The target is a fimbrial protein from Gammaproteobacteria: MSHMFKKAALAVALAGASLTAQAAVETNITVWANVDPTLSLLKADGTALPDAVQLVYRAGGAGLSSWSEDVRIFTNDTEKDVSVRLAADAVLRPDLAAPGAINVPLTVSLNGRALETTPIDFAADDLFDSAIPGASIAMPLRVQQTVSGEINFAGLYSGTVALVVSQNTAAP

The starting binder is a nanobody, numbered sequentially along its chain: QLQLVESGGGLVQAGGSMRLSCAASGSISGKYMGWHRQAPGKQRELVAAIVGDFQFYDDSVKGRFTISRDNTKNTVYLQMNSLKVEDTAVYYCARLDLGTAGYTYWGQGTQVTVSS

Folding the sequences together gives this model.
């Protein structure tokens, strides 16, 4: 009988630990880029951007961590400006979360400039310093919670960061 | 230490074709790999480069040269078509580690001579 209680106590303890872990906020953000065929967007080390990222929920009401990756734009025409926008507003939506959960806005920035659904032009002279032929400077691509702070409803939140990157073909 | 070894150079008539190979002693996956050339009395110049799926070409070789790579063989290729006397040079393979201090590793070079 005692080792039946030991098994039951372990199950309750694991269930209790699972419940406290389930109180945390979890995020899954799909990252997508629609890039002109004449361009490439890569991590600064030349490897592909991840397909998905997570912002980690921090203790003490600090909210979500930011995610940042240095990236480069590669082009055969370093004299042309590059236009960057979001395909849609970046937002985390409750996917499997406590009742009353609401959307959590995200800010996406490139080289310190907040991206919007309207195009932002990056001047060629600011991007391309001739250090690496065809390559821009390394620029932080950052995803962060727009309004820092506690997310009051635990659960899974899902979102998409969709970039549109072009030269000379950008239309509002 | 990474070593780059070029091969495939030699003598070719104008209008001909030649394929250069660069065997690396280590991984080239995700690396900025390039072919440079130096003609007598001239500065070394970039001819073509490859990183990820992106390929860069100097204007003087666009449409005639093709850079490619085989990551499983750690080898970079330069297919050179419609060769001109002006393409005569020593061709060097190079690697730039974009994610580190930007080091450039160079091969010893292979001579390409285009005769009229």
């Amino acid at each position: 009988m005692s080792h039946m209680f030991k098994k039951a106590a372990l199950a309750v303890a694991l269930a209790g630990a699972s419940l406290t872990a389930q109180a945390a906020v979890e995020t899954n953000i799909t990252v997508w880029a629609n890039v002109d065929p004449t361009l490439s967007l890569l991590k600064a080390d030349g490897t592909a951007l991840p397909d998905a990222v997570q912002l980690v929920y921090r203790a003490g009401g600090a909210g979500l961590s930011s995610w940042s990756e240095d990236v480069r734009i590669f082009t055969n025409d370093t004299e042309k400006d590059v236009s960057v926008r979001l395909a849609a507003d970046a937002v985390l939506r409750p996917d499997l979360a406590a009742p009353g959960a609401i959307n959590v806005p995200l800010t996406v920035s490139l080289n310190g400039r907040a991206l919007e659904t309207t195009p932002i032009d990056f001047a060629a002279d600011d991007l391309f310093d001739s250090a690496i032929p065809g390559a821009s400077i390394a620029m932080p691509l950052r995803v962060q919670q727009t309004v820092s702070g506690e997310i009051n409803f635990a659960g899974l939140y899902s979102g998409t960061v969709a970039l549109v990157v072009s030269q000379n073909t950008a239309a509002p | 230490q990474l070593q780059l070894v070029e091969s495939g150079g030699g003598l070719v008539q104008a209008g001909g074709s030649m394929r250069l190979s660069c065997a690396a002693s280590g991984s080239i996956s995700g690396k900025y790999m390039g072919w440079h050339r130096q003609a007598p009395g001239k500065q070394r110049e970039l001819v073509a480069a490859i990183v990820g799926d992106f390929q860069f070409y100097d204007d003087s070789v666009k449409g005639r040269f093709t850079i490619s790579r085989d990551n499983t063989k750690n080898t970079v290729y330069l297919q050179m078509n419609s060769l001109k006397v002006e393409d005569t040079a020593v061709y060097y393979c190079a690697r730039l580690d974009l994610g580190t201090a930007g080091y450039t590793y160079w091969g010893q070079g292979t001579q390409v001579t285009v005769s009229s």

All structures and changes in binding described here are predictions, not measurements.

## Round 1: positions 52 and 56

Q: Should I prioritize a binder with serine in place of Gly52 and isoleucine in place of Phe56? In the starting design, the first baseline, Gly52 grazes target Leu42 and Phe56 rests against target Asn76.

A: No, predicted binding falls sharply. No reliable pose emerges, so contacts cannot explain the loss. The baseline stays.

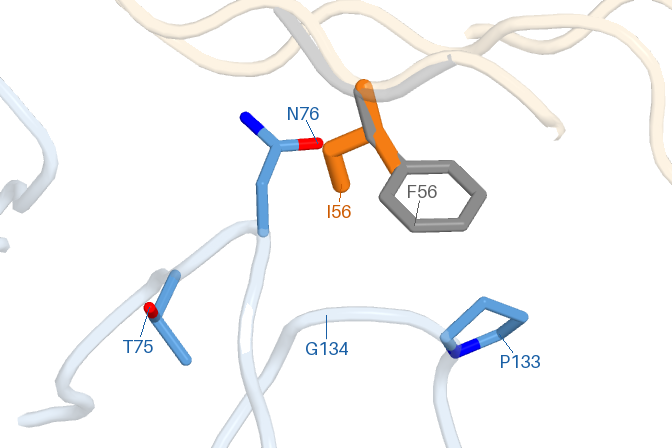
Isoleucine (orange) in place of Phe56 (gray), overlaid on the baseline pose near target Asn76, Pro133 and Gly134 (blue). The close-ups each come from a single predicted structure, whose polar contacts are dashed; the discussion ignores those that don't recur across predictions.

## Round 2: positions 32 and 56

Q: Would the binder hold more firmly with aspartate in place of Tyr32 and methionine in place of Phe56? Tyr32 lies against target Phe74 and Ile132 and hydrogen-bonds to the Pro133 backbone; Phe56 meets target Asn76.

A: No, it is predicted to hold far less firmly, with no dependable pose. Aspartate probably cannot replace the ring's packing or reach.

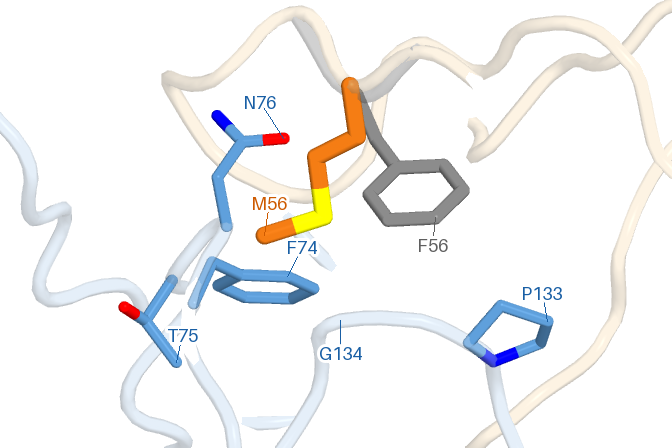
Methionine in place of Phe56, overlaid near target Asn76, Pro133 and Gly134.

## Round 3: positions 30 and 55

Q: Does the binder lose affinity with lysine in place of Gly30 and leucine in place of Gln55? Gly30 brushes target Asp45, Gly46 and Thr47, and the Gln55 backbone hydrogen-bonds to target Asn76.

A: Yes, the predicted loss is large, and the binder's placement is uncertain. Lysine may crowd the target loop, though leucine could also contribute.

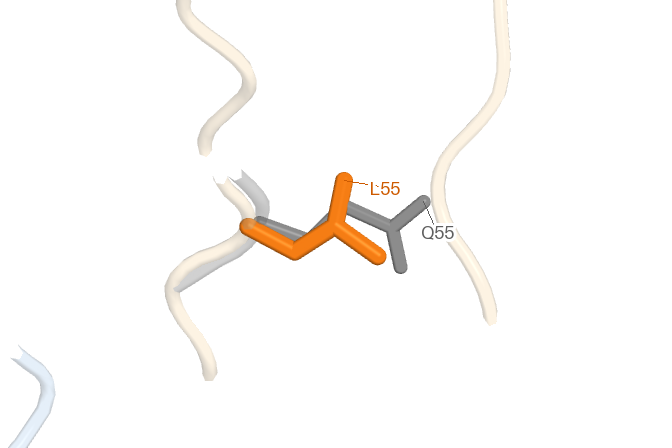
Leucine in place of Gln55, overlaid on the baseline pose, with no target residue close enough to draw.

## Round 4: positions 98 and 99

Q: How does predicted affinity change with valine in place of Leu98 and arginine in place of Gly99? Leu98 contacts target Asp45, Phe74 and Ile132, while Gly99 skims target Ala44 and Asp45.

A: It falls steeply, leaving no trustworthy pose. Valine may be too short to span those partners, or the binder's CDR3 loop may need glycine's flexibility.

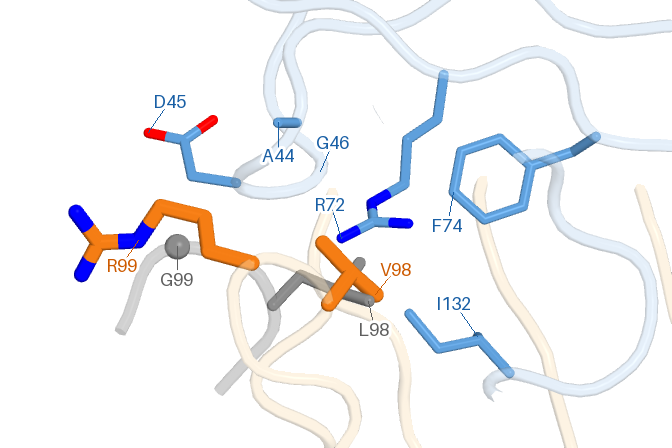
Valine in place of Leu98 and arginine in place of Gly99, near target Asp45, Phe74 and Ile132.

## Round 5: positions 30 and 56

Q: Is a binder with serine in place of Gly30 and methionine in place of Phe56 worth prioritizing? Gly30 sits lightly against the target's Asp45 loop, and Phe56 contacts target Asn76.

A: No, computed binding is far weaker. Without a credible pose, the cause remains open.

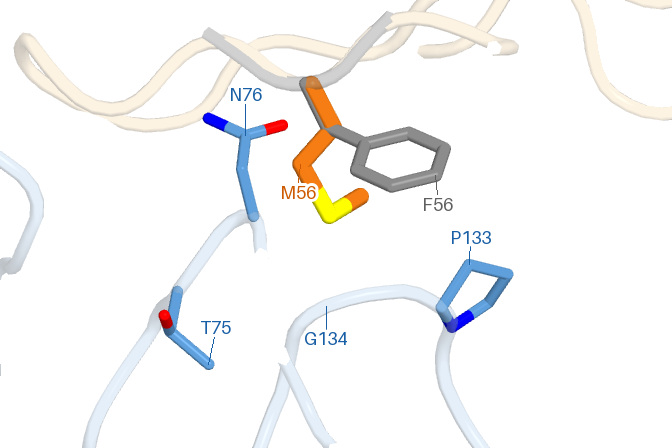
Methionine in place of Phe56, overlaid near target Thr75, Asn76 and Pro133.

## Round 6: positions 32 and 51

Q: Would valine in place of Tyr32 and phenylalanine in place of Val51 give a firmer hold? Both old residues touch target Phe74, and Val51 also meets target Leu42.

A: No, the expected hold is much weaker, and no clear pose forms. A ring at binder position 51 apparently cannot make up for one removed at 32.

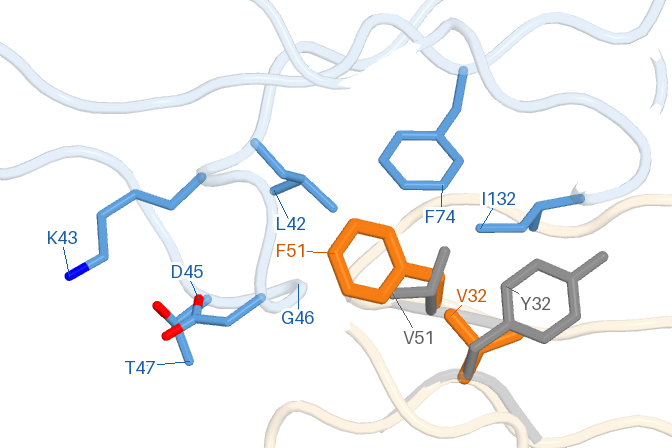
Phenylalanine in place of Val51 and valine in place of Tyr32, overlaid near target Leu42, Phe74 and Ile132.

## Round 7: positions 52 and 54

Q: Is affinity lost with leucine in place of Gly52 and proline in place of Phe54? Gly52 just reaches target Leu42; Phe54 covers target Ser40, Phe74, Thr75 and Asn76.

A: Yes, predicted affinity drops heavily, with the pose unresolved. Proline removes a broad aromatic surface and may distort the binder's CDR2, while leucine may be too bulky.

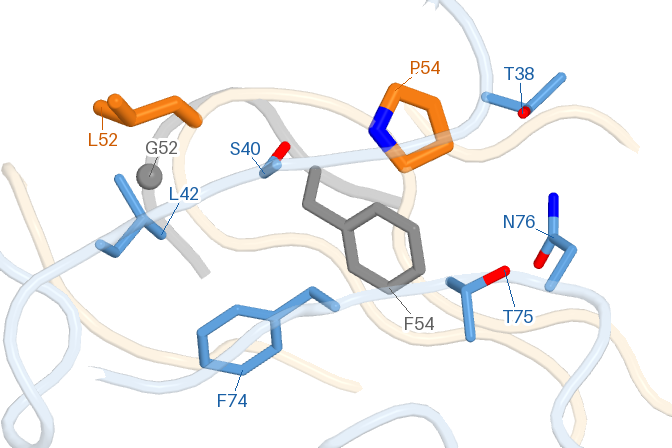
Proline in place of Phe54 and leucine in place of Gly52, near target Ser40, Leu42 and Phe74.

## Round 8: positions 32 and 56

Q: What happens to predicted affinity with glutamate in place of Tyr32 and tyrosine in place of Phe56? Tyr32 engages target Phe74, Ile132 and Pro133, and Phe56 leans on target Asn76.

A: It falls a long way, and the binder cannot be placed reliably. A charge probably suits this nonpolar patch poorly.

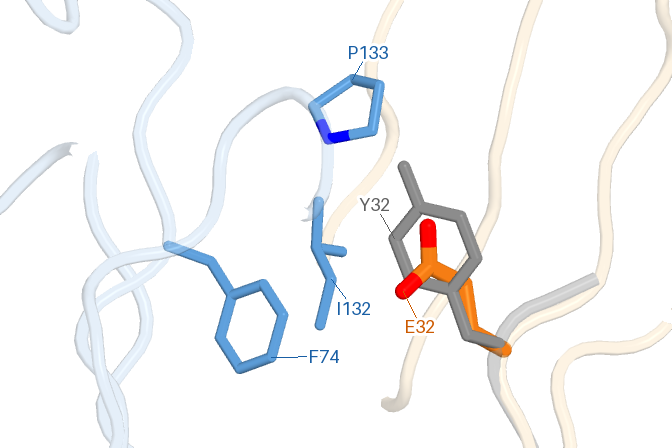
Glutamate in place of Tyr32, overlaid near target Phe74, Ile132 and Pro133.

## Round 9: positions 52 and 102

Q: Should I prioritize serine in place of Gly52 with lysine in place of Gly102? Gly52 grazes target Leu42, and Gly102 has no lasting target contact.

A: Yes, predicted binding rises greatly, and both swaps enter the baseline. Ser52 nestles against target Leu42, while Lys102 still lacks a steady partner. Binder Phe56 gains target Pro133, and binder Ala101 gains target Ala131 and Ile132, although Leu98 loses target Phe74.

Serine may fill a small gap, and replacing glycines may steady the loops. Neither swap earns sole credit, especially as the same serine appears in round 1.

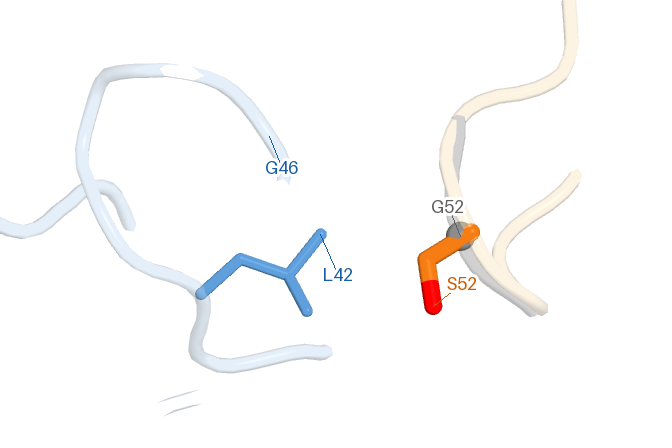
Serine in place of Gly52, near target Leu42 and Gly46.

## Round 10: positions 32 and 96

Q: Would the new baseline grip more tightly with leucine in place of Tyr32 and aspartate in place of Leu96? Both old residues touch target Ile132, and Tyr32 also bonds to the target's Pro133 backbone.

A: No, the modelled grip is far looser, with no convincing pose. Leucine's side chain cannot hydrogen-bond, and burying aspartate beside target Ile132 is probably costly.

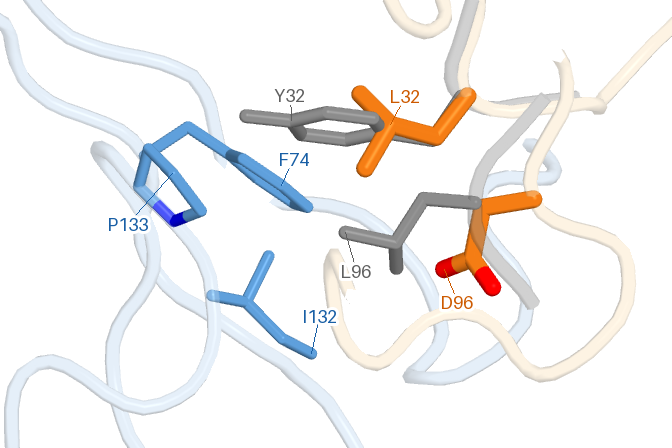
Leucine in place of Tyr32 and aspartate in place of Leu96, overlaid near target Phe74, Ile132 and Pro133.

## Round 11: positions 51 and 54

Q: Does the binder lose affinity with tyrosine in place of both Val51 and Phe54? Val51 now touches target Leu42, Gly46 and Phe74, and Phe54 touches target Ser40, Phe74 and Thr75.

A: Yes, predicted affinity is lower. Tyr51 hydrogen-bonds to the target's Gly46 backbone, and Tyr54 to target Thr38, Leu39 and Ser40. However, binder Tyr32, Ser52 and Phe56 lose target Phe74, Leu42 and Asn76, respectively. The added bonds seemingly do not repay the disturbed packing.

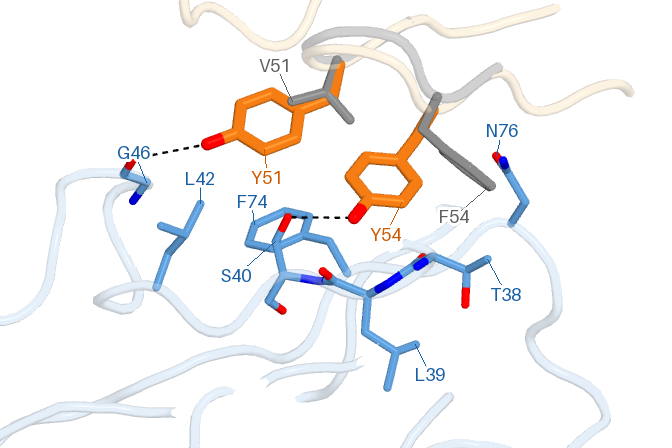
Tyrosine in place of Val51 and Phe54, with the baseline overlaid on the new pose near target Thr38, Ser40 and Gly46.

## Round 12: positions 57 and 96

Q: How does predicted affinity respond to histidine in place of Tyr57 and tryptophan in place of Leu96? The Tyr57 backbone hydrogen-bonds to target Asn76, and Leu96 abuts target Ile132.

A: It drops sharply, and no reliable pose remains. Tryptophan may overfill leucine's space, though histidine's effect cannot be separated.

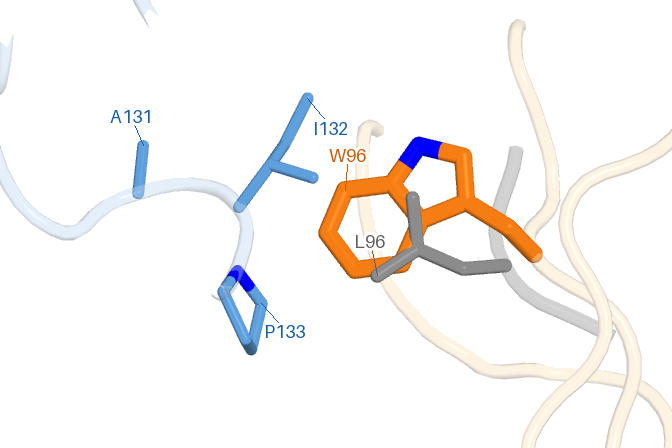
Tryptophan in place of Leu96, overlaid near target Ala131, Ile132 and Pro133.

## Round 13: positions 54 and 98

Q: Should I favor leucine in place of Phe54 with threonine in place of Leu98? Phe54 covers target Ser40, Phe74 and Thr75. Leu98 touches target Asp45 and Ile132, and its backbone bonds to target Arg72.

A: No, predicted binding is much weaker. Leu54 reaches target Thr38 and Leu39 but leaves Thr75, and Thr98 adds hydrogen bonds to the target backbone at Ala44 and Gly46. Binder Val51 and Ser52 both lose target Leu42, which again suggests that packing outweighs extra polar contacts.

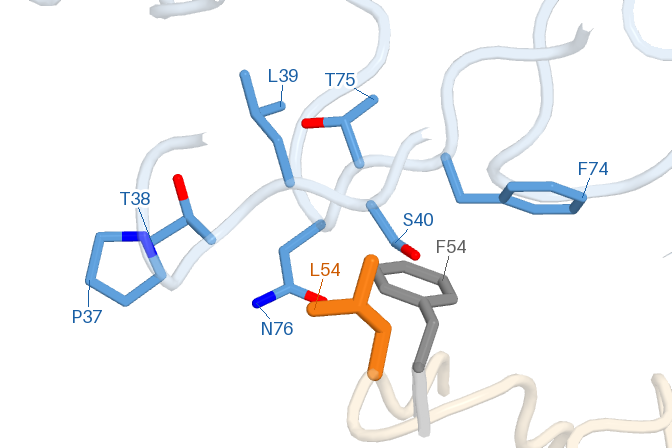
Leucine in place of Phe54, near target Thr38, Leu39, Ser40 and Phe74.

## Round 14: positions 32 and 56

Q: Would the binder hold more firmly with phenylalanine in place of Tyr32 and asparagine in place of Phe56? Tyr32 bonds to the target's Pro133 backbone, and Phe56 lies along target Asn76, Pro133 and Gly134.

A: No, the predicted hold is far weaker, and the pose is uncertain. Phenylalanine keeps the ring but lacks the hydroxyl, so that bond may matter, as may a nonpolar residue at binder position 56.

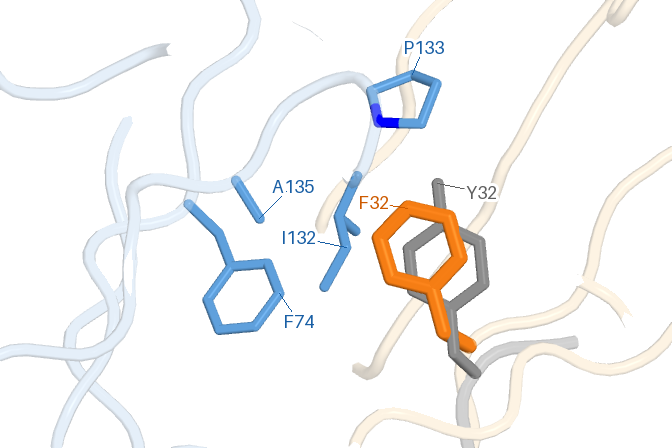
Phenylalanine in place of Tyr32, near target Phe74, Ile132 and Pro133.

## Round 15: positions 32 and 96

Q: Is affinity lost with asparagine in place of Tyr32 and aspartate in place of Leu96? Both old side chains press against target Ile132.

A: Yes, the computed loss is large. The binder sits differently, with Asn32 hydrogen-bonding to target Ser40 and Asp96 finding no stable partner. Two small polar residues probably remove the hydrophobic anchorage.

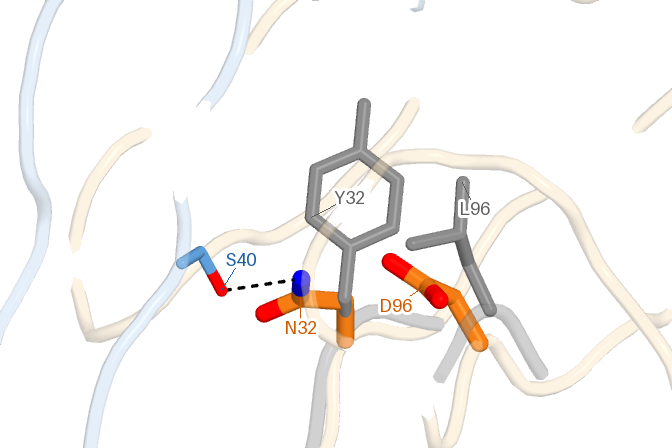
Asparagine in place of Tyr32 and aspartate in place of Leu96, with the baseline overlaid on the new pose near target Ser40.

## Round 16: positions 56 and 98

Q: What happens to predicted affinity with isoleucine in place of Phe56 and tryptophan in place of Leu98? Phe56 meets target Asn76, Pro133 and Gly134; Leu98 meets target Asp45, Arg72 and Ile132.

A: It rises, and both swaps join the baseline. Trp98 spreads across target Asp45, Gly46, Arg72, Phe74 and Ile132 and hydrogen-bonds to the Asp45 backbone. Ile56 keeps only target Gly134. Binder Phe54 gains target Thr38, while Tyr32 loses target Phe74 and Val51 loses target Gly46.

Tryptophan's broad ring and NH group plausibly supply packing and a hydrogen bond together, although neither swap is tested alone.

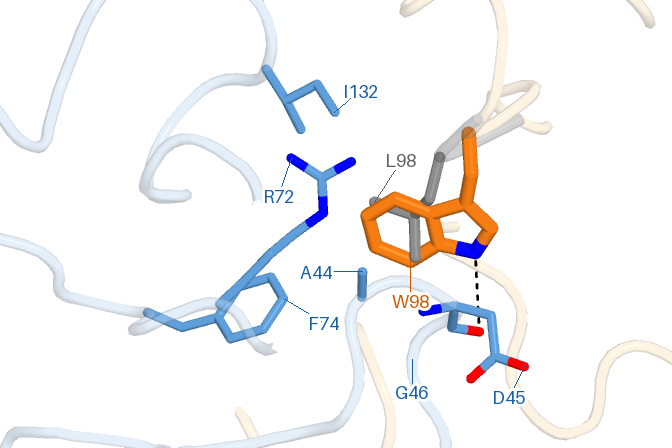
Tryptophan in place of Leu98, near target Asp45, Arg72, Phe74 and Ile132.

## Round 17: positions 30 and 101

Q: Does serine in place of Gly30 with methionine in place of Ala101 deserve priority? Gly30 brushes the target's Asp45 loop, and Ala101 fits against target Ala131 and Ile132.

A: No, predicted binding falls far below the baseline. Ser30 touches the loop just as lightly, Met101 trades target Ala131 for Arg72, and binder Tyr32 regains target Phe74. These modest shifts do not explain so large a drop.

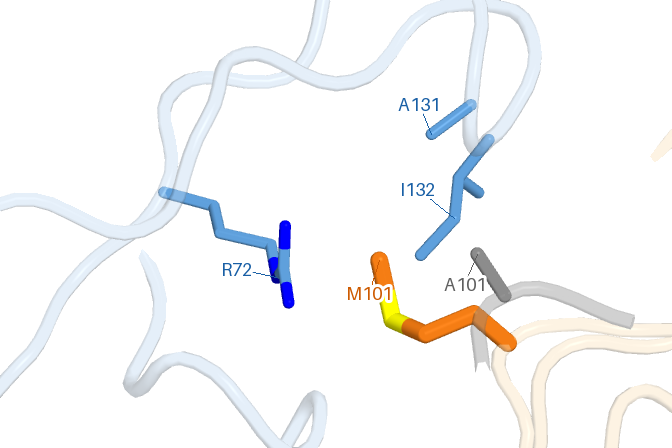
Methionine in place of Ala101, near target Arg72, Ala131 and Ile132.

## Round 18: positions 30 and 51

Q: Would leucine in place of both Gly30 and Val51 tighten the hold? Gly30 skims target Asp45, Gly46 and Thr47, and Val51 rests on target Leu42 and Phe74.

A: No, the expected hold is far weaker, with no dependable pose. Either position may lack room for a larger side chain.

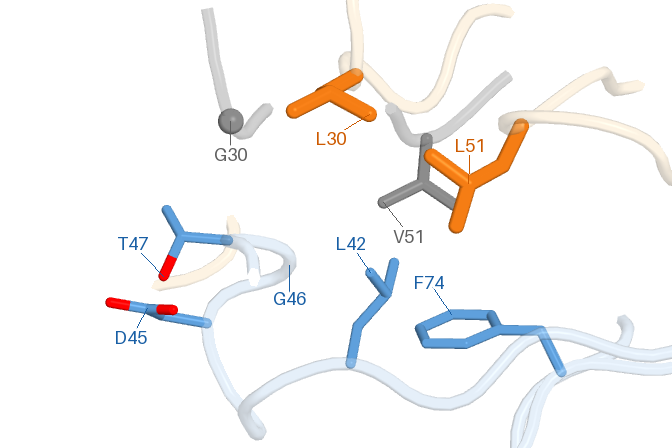
Leucine in place of Val51 and Gly30, near target Leu42, Asp45 and Phe74.

## What the predictions favor

The best design comes from round 16, carries Ser52, Ile56, Trp98 and Lys102, and is predicted to bind far better than the start: QLQLVESGGGLVQAGGSMRLSCAASGSISGKYMGWHRQAPGKQRELVAAIVSDFQIYDDSVKGRFTISRDNTKNTVYLQMNSLKVEDTAVYYCARLDWGTAKYTYWGQGTQVTVSS

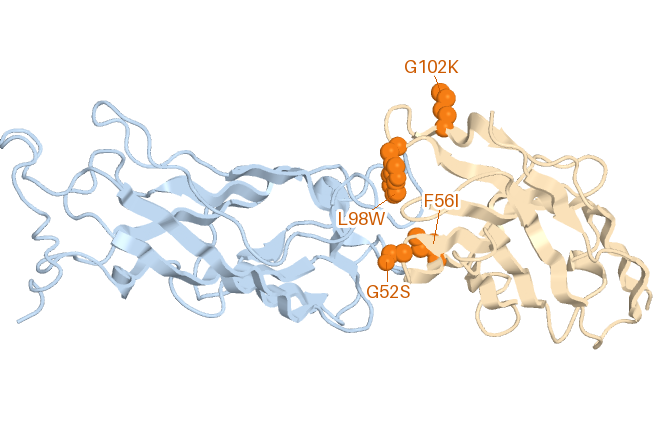
The final complex, with the target pale blue, the binder pale orange and the side chains that differ from the start as orange spheres.

The predictions favor a binder that covers the target's nonpolar Leu42, Phe74 and Ile132. Three binder aromatics carry much of this interface: Tyr32 touches target Ile132 and bonds to the Pro133 backbone, Phe54 spans target Thr38 to Ser40 plus Phe74 and Thr75, and Trp98 bridges the target's Asp45 loop and Ile132.

Around them, compact side chains are favored, with binder Val51 and Ser52 against target Leu42, and binder Leu96 and Ala101 against target Ile132. Binder Ile56 touches target Gly134, while the backbones of Gln55 and Tyr57 bond to target Asn76.

Because every variant carries two swaps, advice on single positions is inferred. The predictions argue against replacing binder Tyr32 or Gly30, enlarging Val51 or Ala101, putting charge or great bulk at position 96, shortening the side chain at 98, or trading nonpolar packing for extra hydrogen bonds.